The target is an anti-sigma factor antagonist from Bacillales.

Target sequence: MRVEPFQIEQQETTNAYLLSLSGELDLSVVPQLRAVLEPVVHQTDRELILNLKDLTYIDSTGIGIIVSVLKIRDGLKAPFSVQNIPPSIKRLFDLTGISAYLTEGTENKA

Starting minibinder sequence: DEEEREFEFIEEALENFDDDDFWDALFALFFWLNRYGFSPEVFEAFRQIVRFIFNGGDLNDEEDRRELRKLLRGLFRIIRREIRRREQ

The two are predicted to dock like this:
């Protein structure tokens, strides 16, 4: 099976590194996501934003990456948010307990 | 059977974790639990592990790793109790 439905769109503004994820985030695309994250995850000069609006699926590896980013940014005291979480993915974040530790831009809190 | 073998592999991975593999194994357990419809008690125990780590638990600290293994064994005990009850 080909696994080319996953895409990352990068945007950089004066205030943010924005990564918009679309499609299915699973083990097959982890190297692609890590390669994009590595140059920005330790940068403290701007907010790192993951936009999940068009993400249709996430597995254990995908959640693990989000958690590792969260831990890194928290340790650096650097701003990090996860925006536009689709309802099905939000349910997974709630059940795992990670929702309490995510900053969710303008979706439900603010 | 296949679901029990899958659980045993995840359990072993979590008992012998290093920092690089821990989150993958922990969330693999979550998806396994969610797939097979375990009780709210199990998910609450799972969430307590997540809270331990986010509230200062350090996977590179030996005392915190020991406490984490204790929490995991408690979770596994609850899971096995539910498996036995479901055999009815």
């Amino acid at each position: 099976m080909r696994v080319e439905p996953f895409q990352i769109e990068q945007q950089e503004t004066t205030n943010a590194y924005l990564l918009s994820l679309s499609g299915e985030l699973d083990l097959s695309v982890v190297p692609q996501l890590r390669a994009v994250l590595e140059p920005v995850v330790h940068q403290t000069d701007r907010e790192l934003i993951l936009n999940l609006k068009d993400l249709t699926y996430i597995d254990s590896t995908g959640i693990g990456i989000i958690v590792s980013v969260l831990k890194i940014r928290d340790g650096l005291k650097a701003p990090f948010s996860v925006q536009n979480i689709p309802p099905s993915i939000k349910r997974l974040f709630d059940l795992t307990g990670i929702s309490a530790y995510l900053t969710e831009g303008t979706e439900n809190k603010a | 059977d296949e679901e029990e073998r899958e659980f045993e592999f995840i359990e072993e991975a979590l008992e012998n974790f290093d920092d690089d593999d821990f989150w993958d194994a922990l969330f693999a357990l979550f998806f396994w639990l969610n797939r097979y419809g375990f009780s709210p008690e199990v998910f609450e125990a799972f969430r307590q592990i997540v809270r331990f780590i986010f509230n200062g638990g350090d996977l590179n600290d030996e005392e915190d790793r020991r406490e984490l293994r204790k929490l995991l064994r408690g979770l596994f005990r609850i899971i096995r109790r539910e498996i036995r009850r479901r055999e009815q």

All structures and changes in binding described here are computed predictions, not measurements.

The first mutant carries F27Y, F30Y, F31L and N34Y in the binder's helix 2. Its predicted complex with the target is much looser than that of the starting design, which remains the current lead. In the lead, binder F27 lies against target S60, I63, G64, V67, T96 and I98, while F30 and F31 share target L92. The mutant cannot be placed reliably, so its new contacts are unknown. Tyrosine hydroxyls may be costly to bury on this largely nonpolar surface.

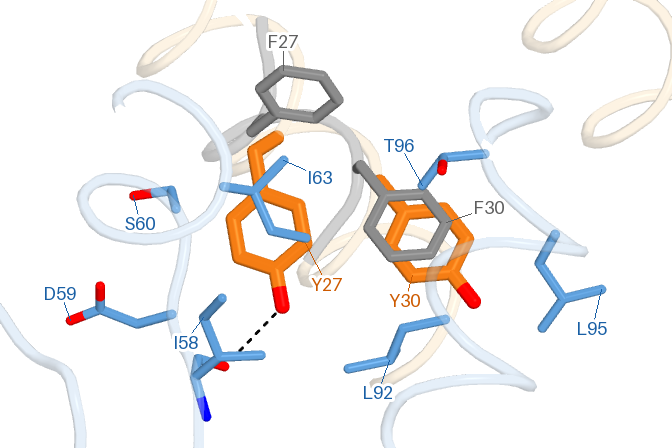
F27Y and F30Y near target S60, I63, L92, L95 and T96, with old side chains gray, new ones orange and target residues blue. Dashes in these pictures mark polar contacts in a single prediction; a bond that most other predictions lack is treated as absent in the text.

Relative to the current lead, F30M, R47H, R51K and F54W seem to strongly disfavor complex formation in the model. Binder M30 loses target L92, and H47 keeps the hydrogen bond to the backbone of target L95 but loses T96. Binder W54 keeps the same partners, target V67, L70, K71 and Y101, and K51 still only grazes Y101. Thinner coverage around target L92 and T96 is a plausible cause.

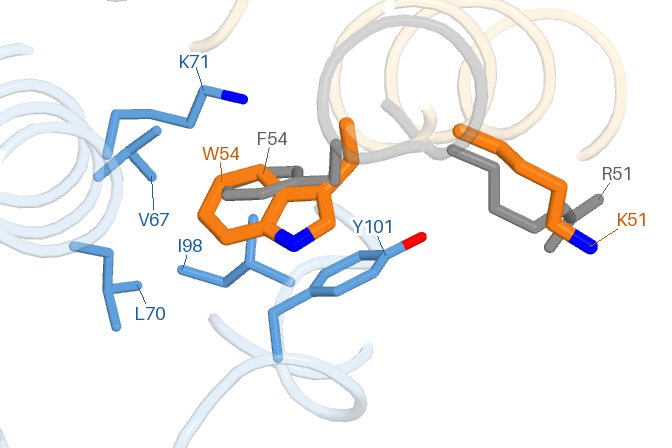
F54W and R51K near target V67, L70, K71 and Y101.

Together, F27Y, V50L, R51E and F54S are predicted to compromise affinity severely. Binder V50 and R51 make only marginal contact in the lead, whereas F27 and F54 both cover target V67. No dependable binding arrangement emerges, but serine is probably too small and polar to replace the ring at binder position 54.

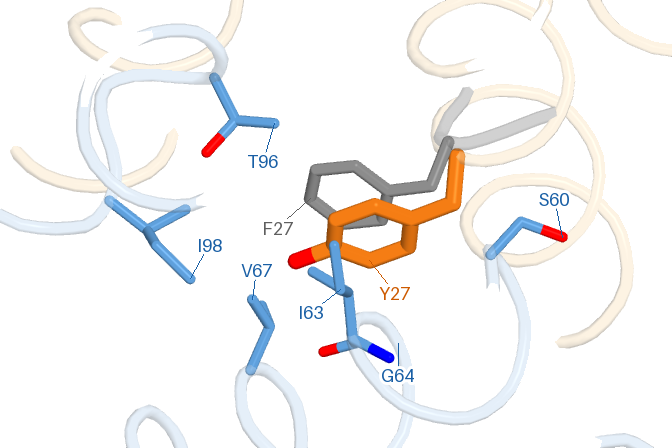
F27Y overlaid on the lead's pose, near target I63, G64, V67 and T96.

Taken as a set, F31M, F46L, R47K and F54V appear highly unfavorable to predicted binding. The substitutions remove aromatic rings from target I63, T96 and Y101, and replace the arginine that hydrogen-bonds to the backbone of target L95. The mutant's position is uncertain. Each change looks conservative, yet together they may spoil the fit across the binding face.

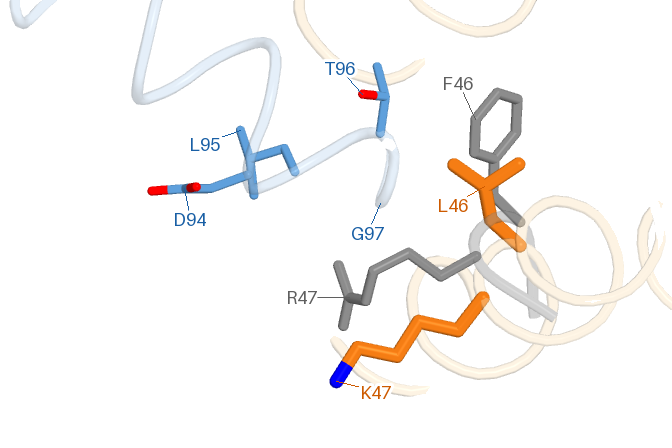
R47K and F46L overlaid on the lead's pose, near target L95, T96 and G97.

With F27Y, F30M, F31I and F43Q, the complex is predicted to be far looser than with the current lead. Binder F43 only brushes target L95, but F27, F30 and F31 form a continuous surface from target S60 and I63 to L92 and T96. Reshaping that whole surface probably costs a close fit, although the model offers no trustworthy new contacts to confirm this.

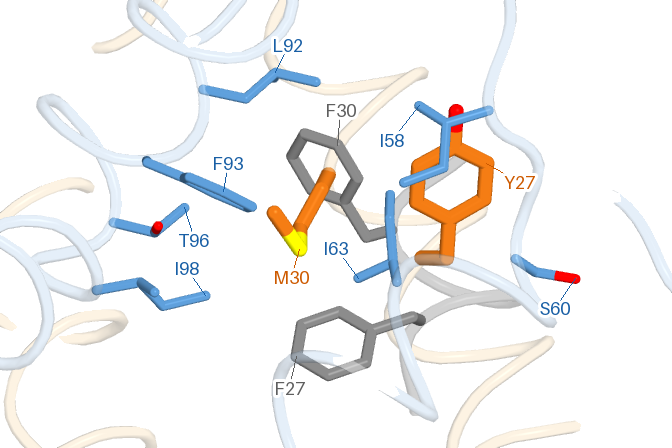
F27Y and F30M near target S60, I63, L92 and T96.

F27N, A28G, F31H and N55W seem to work heavily against complex formation in the prediction. Binder A28 and N55 sit at the margins, by target S60 and Y101 respectively. The mutant's placement is unresolved. Asparagine and histidine would bring polar groups to target I63, where the lead offers phenyl rings, and glycine may also destabilize the binder's helix 2.

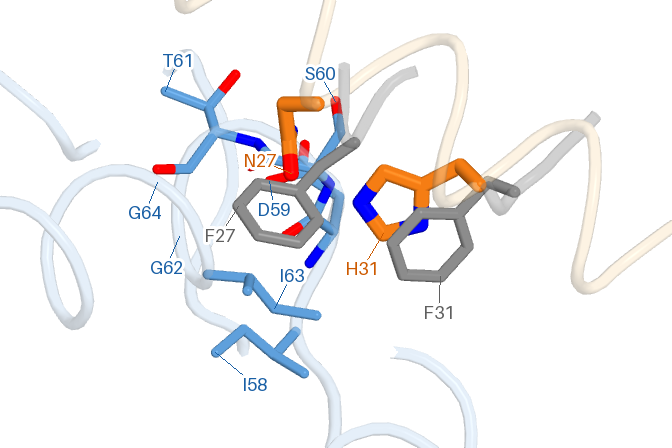
F27N and F31H overlaid on the lead's pose, near target D59, S60, I63 and G64.

The combination of F27R, F46D, F54Y and G57D sharply lowers predicted affinity. Binder G57 lies in a loop without steady target contact, while F27 and F46 both rest on target T96. The model finds no convincing arrangement for the mutant. Charges at positions 27 and 46 would have to give up water to occupy the same space, which is a likely penalty.

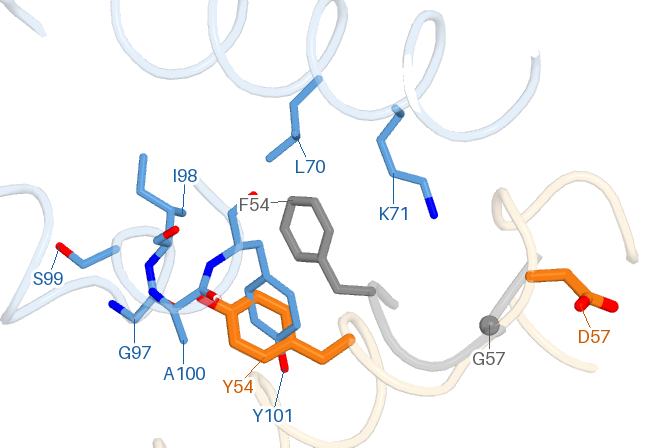
F54Y and G57D overlaid on the lead's pose, near target L70, K71 and Y101.

As a group, E4D, D19E, A28D and F54L appear to favor binding in the prediction, and this mutant becomes the current lead. Binder D19 has no steady contact, but the longer E19 reaches target K71 and forms a salt bridge. Where A28 only skims target S60, D28 hydrogen-bonds to it. Binder D4 makes no steady contact.

Binder L54 gives up target V67 but keeps L70, K71 and Y101. Binder R51 and N55 now settle against target Y101, while F27 loses I98. The new polar pairs may drive the gain, or the smaller leucine may let helix 3 seat differently; the mutant does not separate these effects.

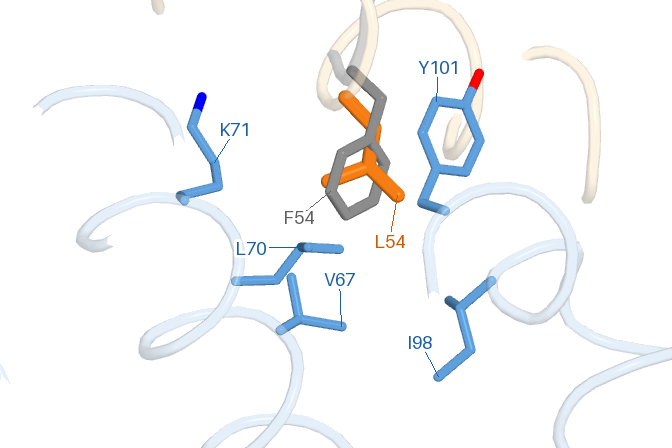
F54L near target V67, L70, K71 and Y101.

Adding D24E, D28P, F46W and R51Q to this lead gives a much looser predicted complex. Binder D24 is marginal, near target S60 and T61, and R51 contacts target Y101. No new contacts can be trusted. However, proline cannot make the D28 hydrogen bond to target S60 and tends to distort a helix, while W46 may crowd target T96.

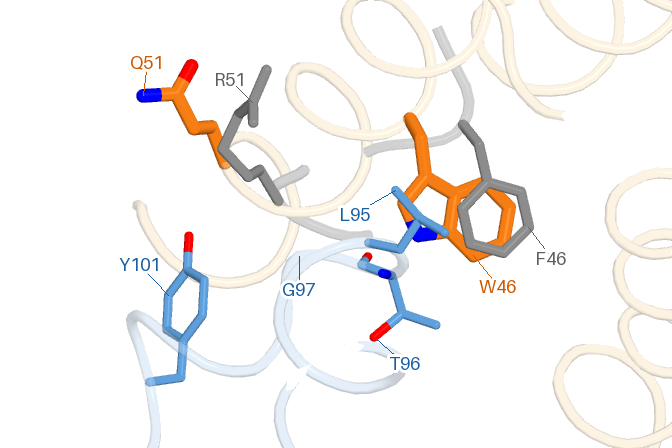
F46W and R51Q overlaid on the lead's pose, near target L95, T96 and Y101.

Relative to the current lead, F31I, F46W, R51Y and I53L are expected to disfavor complex formation strongly. In the lead, binder F31 spans target D59, S60, I63 and L92, F46 meets T96, R51 meets Y101 and I53 meets K71. The mutant is not placed with confidence. A short, branched isoleucine may leave a gap at position 31, while the new rings may be awkward to accommodate.

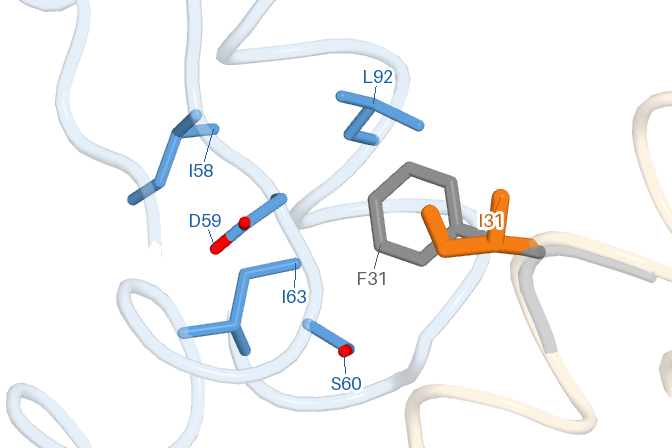
F31I near target D59, S60, I63 and L92.

F43N, F46L, R47Q and L54I, all in the binder's helix 3, greatly compromise modelled affinity. Binder F43, F46 and R47 together cover target L95 to G97, and smaller replacements probably expose that stretch. Isoleucine at position 54 branches closer to the backbone than leucine and may fit differently against target L70. With the mutant's position unsettled, both explanations are tentative.

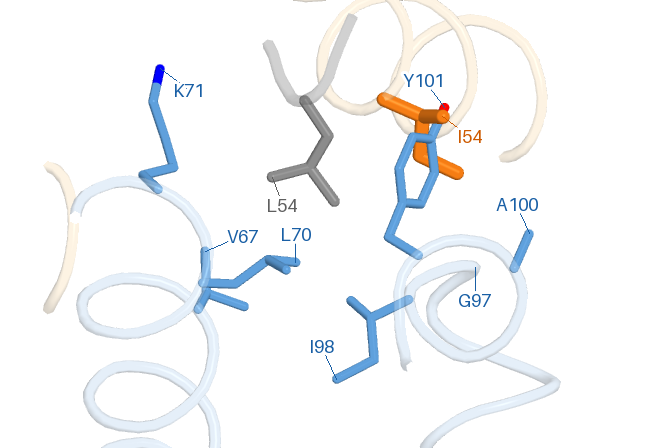
L54I overlaid on the lead's pose, near target L70, K71 and Y101.

Taken together, F46V, R47A, R51Y and I53V appear very unfavorable to computed binding. Alanine has no side-chain donor to replace the hydrogen bond from binder R47 to target L95, and the valines offer less surface to target T96 and K71. Lost coverage is a reasonable inference, though no reliable structure of the complex supports it.

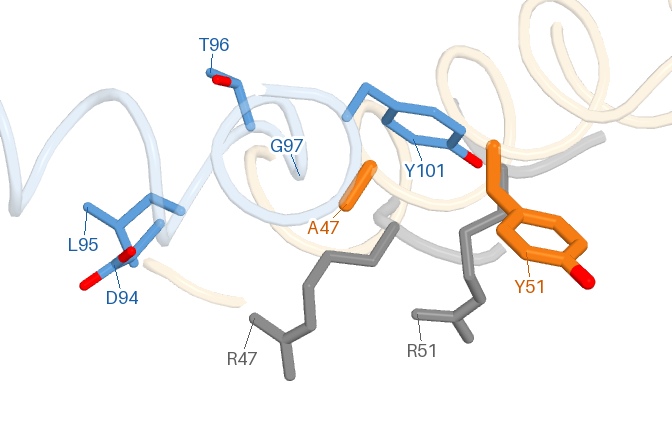
R47A and R51Y near target L95, T96, G97 and Y101.

The binder bearing E19R, F31Y, R47D and L54M is predicted to form a far looser complex than the current lead. Its placement is doubtful, but the charge reversals suggest a reason. Binder R19 would face target K71 with a like charge, ending the salt bridge. Binder D47 cannot donate a side-chain hydrogen bond to the backbone carbonyl of target L95, the arginine's presumed partner.

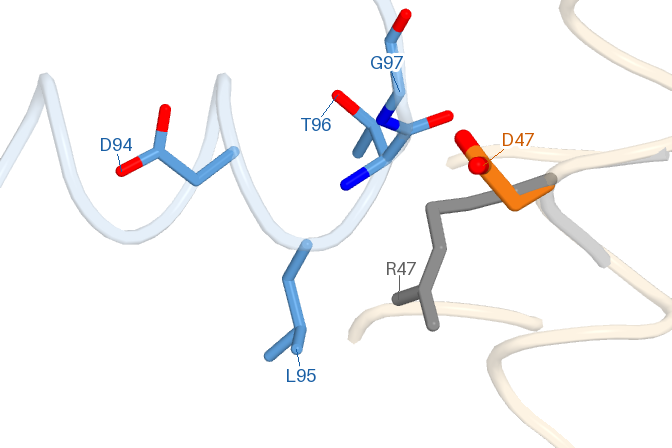
R47D overlaid on the lead's pose, near target D94, L95, T96 and G97.

D28H, F30I, R47M and G57R seem to hinder complex formation greatly in the model. In the lead, binder D28 hydrogen-bonds to target S60, R47 to L95, and the backbone of G57 to K71. The mutant has no well-defined position. Methionine retains much of arginine's reach without its donors, I30 may cover target L92 less well, and R57 could be repelled by target K71.

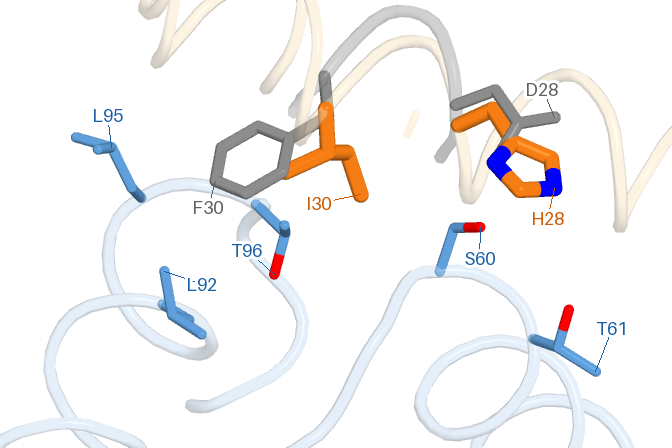
F30I and D28H overlaid on the lead's pose, near target S60, L92, L95 and T96.

The F27Y, D28N, F31H and R47I substitutions cause a large loss of predicted affinity. They add polarity to the binder rings over target I63, neutralize the partner of target S60 and remove the side-chain donor to target L95. Again the new contacts cannot be established. F27Y recurs in poorly scoring mutants, but always with other substitutions, so its own cost is unknown.

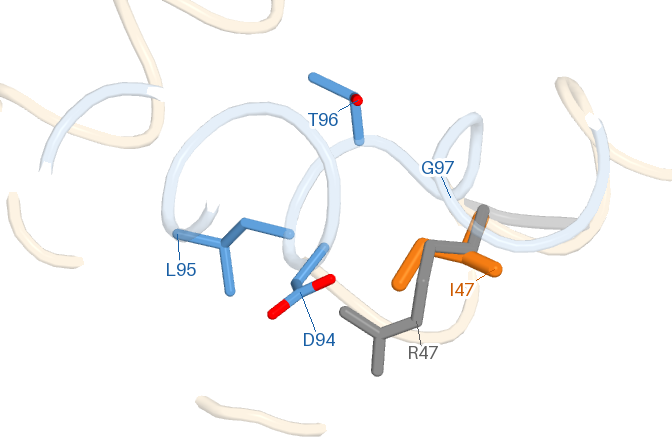
R47I overlaid on the lead's pose, near target L95, T96 and G97.

In combination, F30A, F43Y, F46L and N55T appear to disfavor binding strongly in the prediction. Binder A30 loses target L92 and hardly reaches L95 and T96, while Y43 and L46 keep their predecessors' partners. Binder T55 loses the hydrogen bond to target Y101, and R51 also loses its contact there. Binder D24 gains hydrogen bonds to target S60 and T61, which apparently cannot compensate.

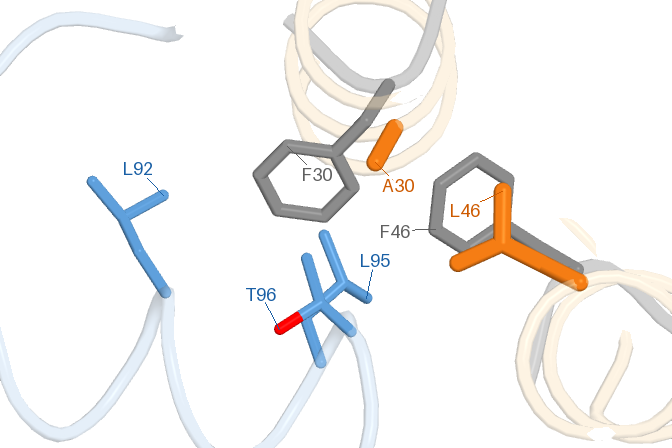
F30A and F46L near target L92, L95 and T96.

With D21V, N34F, Y36H and L68V, the predicted complex is tighter than with the current lead, which this mutant replaces. Binder N34 only grazes target L92 and L95, whereas F34 sits against both, extending the row of phenylalanines along helix 2. Binder positions 21, 36 and 68 make no steady target contact before or after, and D24 gains a hydrogen bond to target T61. The added nonpolar contact is the simplest explanation, though N34F is not isolated and the first mutant, which includes N34Y, shows that a ring here is no guarantee.

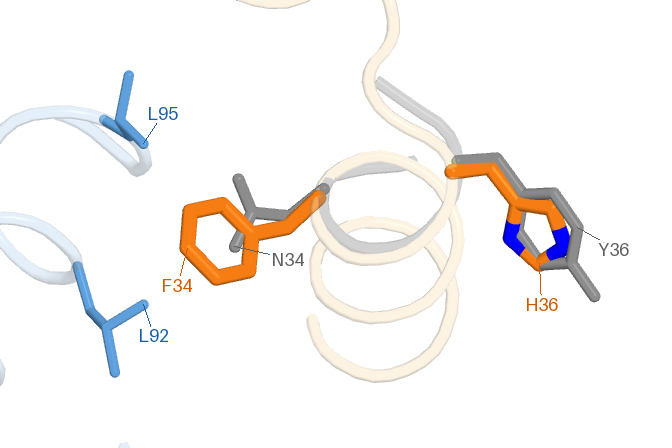
N34F and Y36H, with target L92 and L95.

This mutant is the best design overall, carrying E4D, D19E, D21V, A28D, N34F, Y36H, F54L and L68V. It is predicted to bind far better than the starting design, with a confidently modelled interface.

Final sequence: DEEDREFEFIEEALENFDEDVFWDALFDLFFWLFRHGFSPEVFEAFRQIVRFILNGGDLNDEEDRREVRKLLRGLFRIIRREIRRREQ

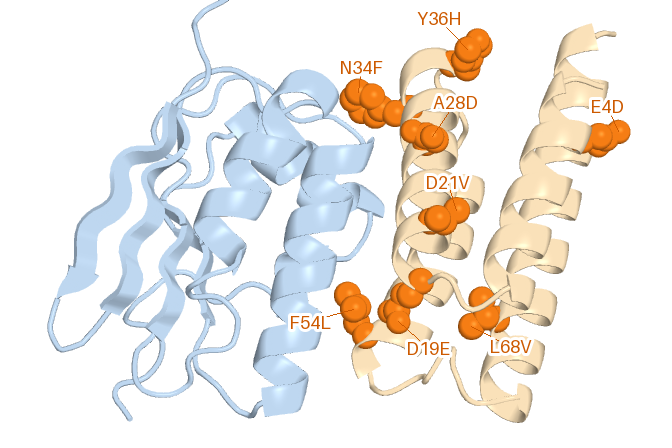
The final complex, with the target pale blue, the binder pale orange and side chains that differ from the start as orange spheres.

The predictions favor a broad nonpolar face over target I63, G64, V67, L92, L95 and T96. The binder supplies it with W23 and phenylalanines at 27, 30, 31 and 34 on helix 2, joined by F43 and F46 on helix 3. They also favor keeping binder R47, which lies along target L95 to G97 and hydrogen-bonds to the backbone. At binder position 54, leucine suffices against target L70, K71 and Y101.

Around this face, the favored design pairs polar groups with specific partners: binder E19 with target K71, D24 with T61, D28 with S60 and N55 with Y101. The predictions argue against shrinking the central phenylalanines or making them polar or charged, replacing R47, putting proline or glycine in the middle of helix 2, and facing target K71 with a positive charge. Because every mutant combines several substitutions, these preferences are firmer as a pattern than at any single position: preserve the aromatic center and add contacts at its edges.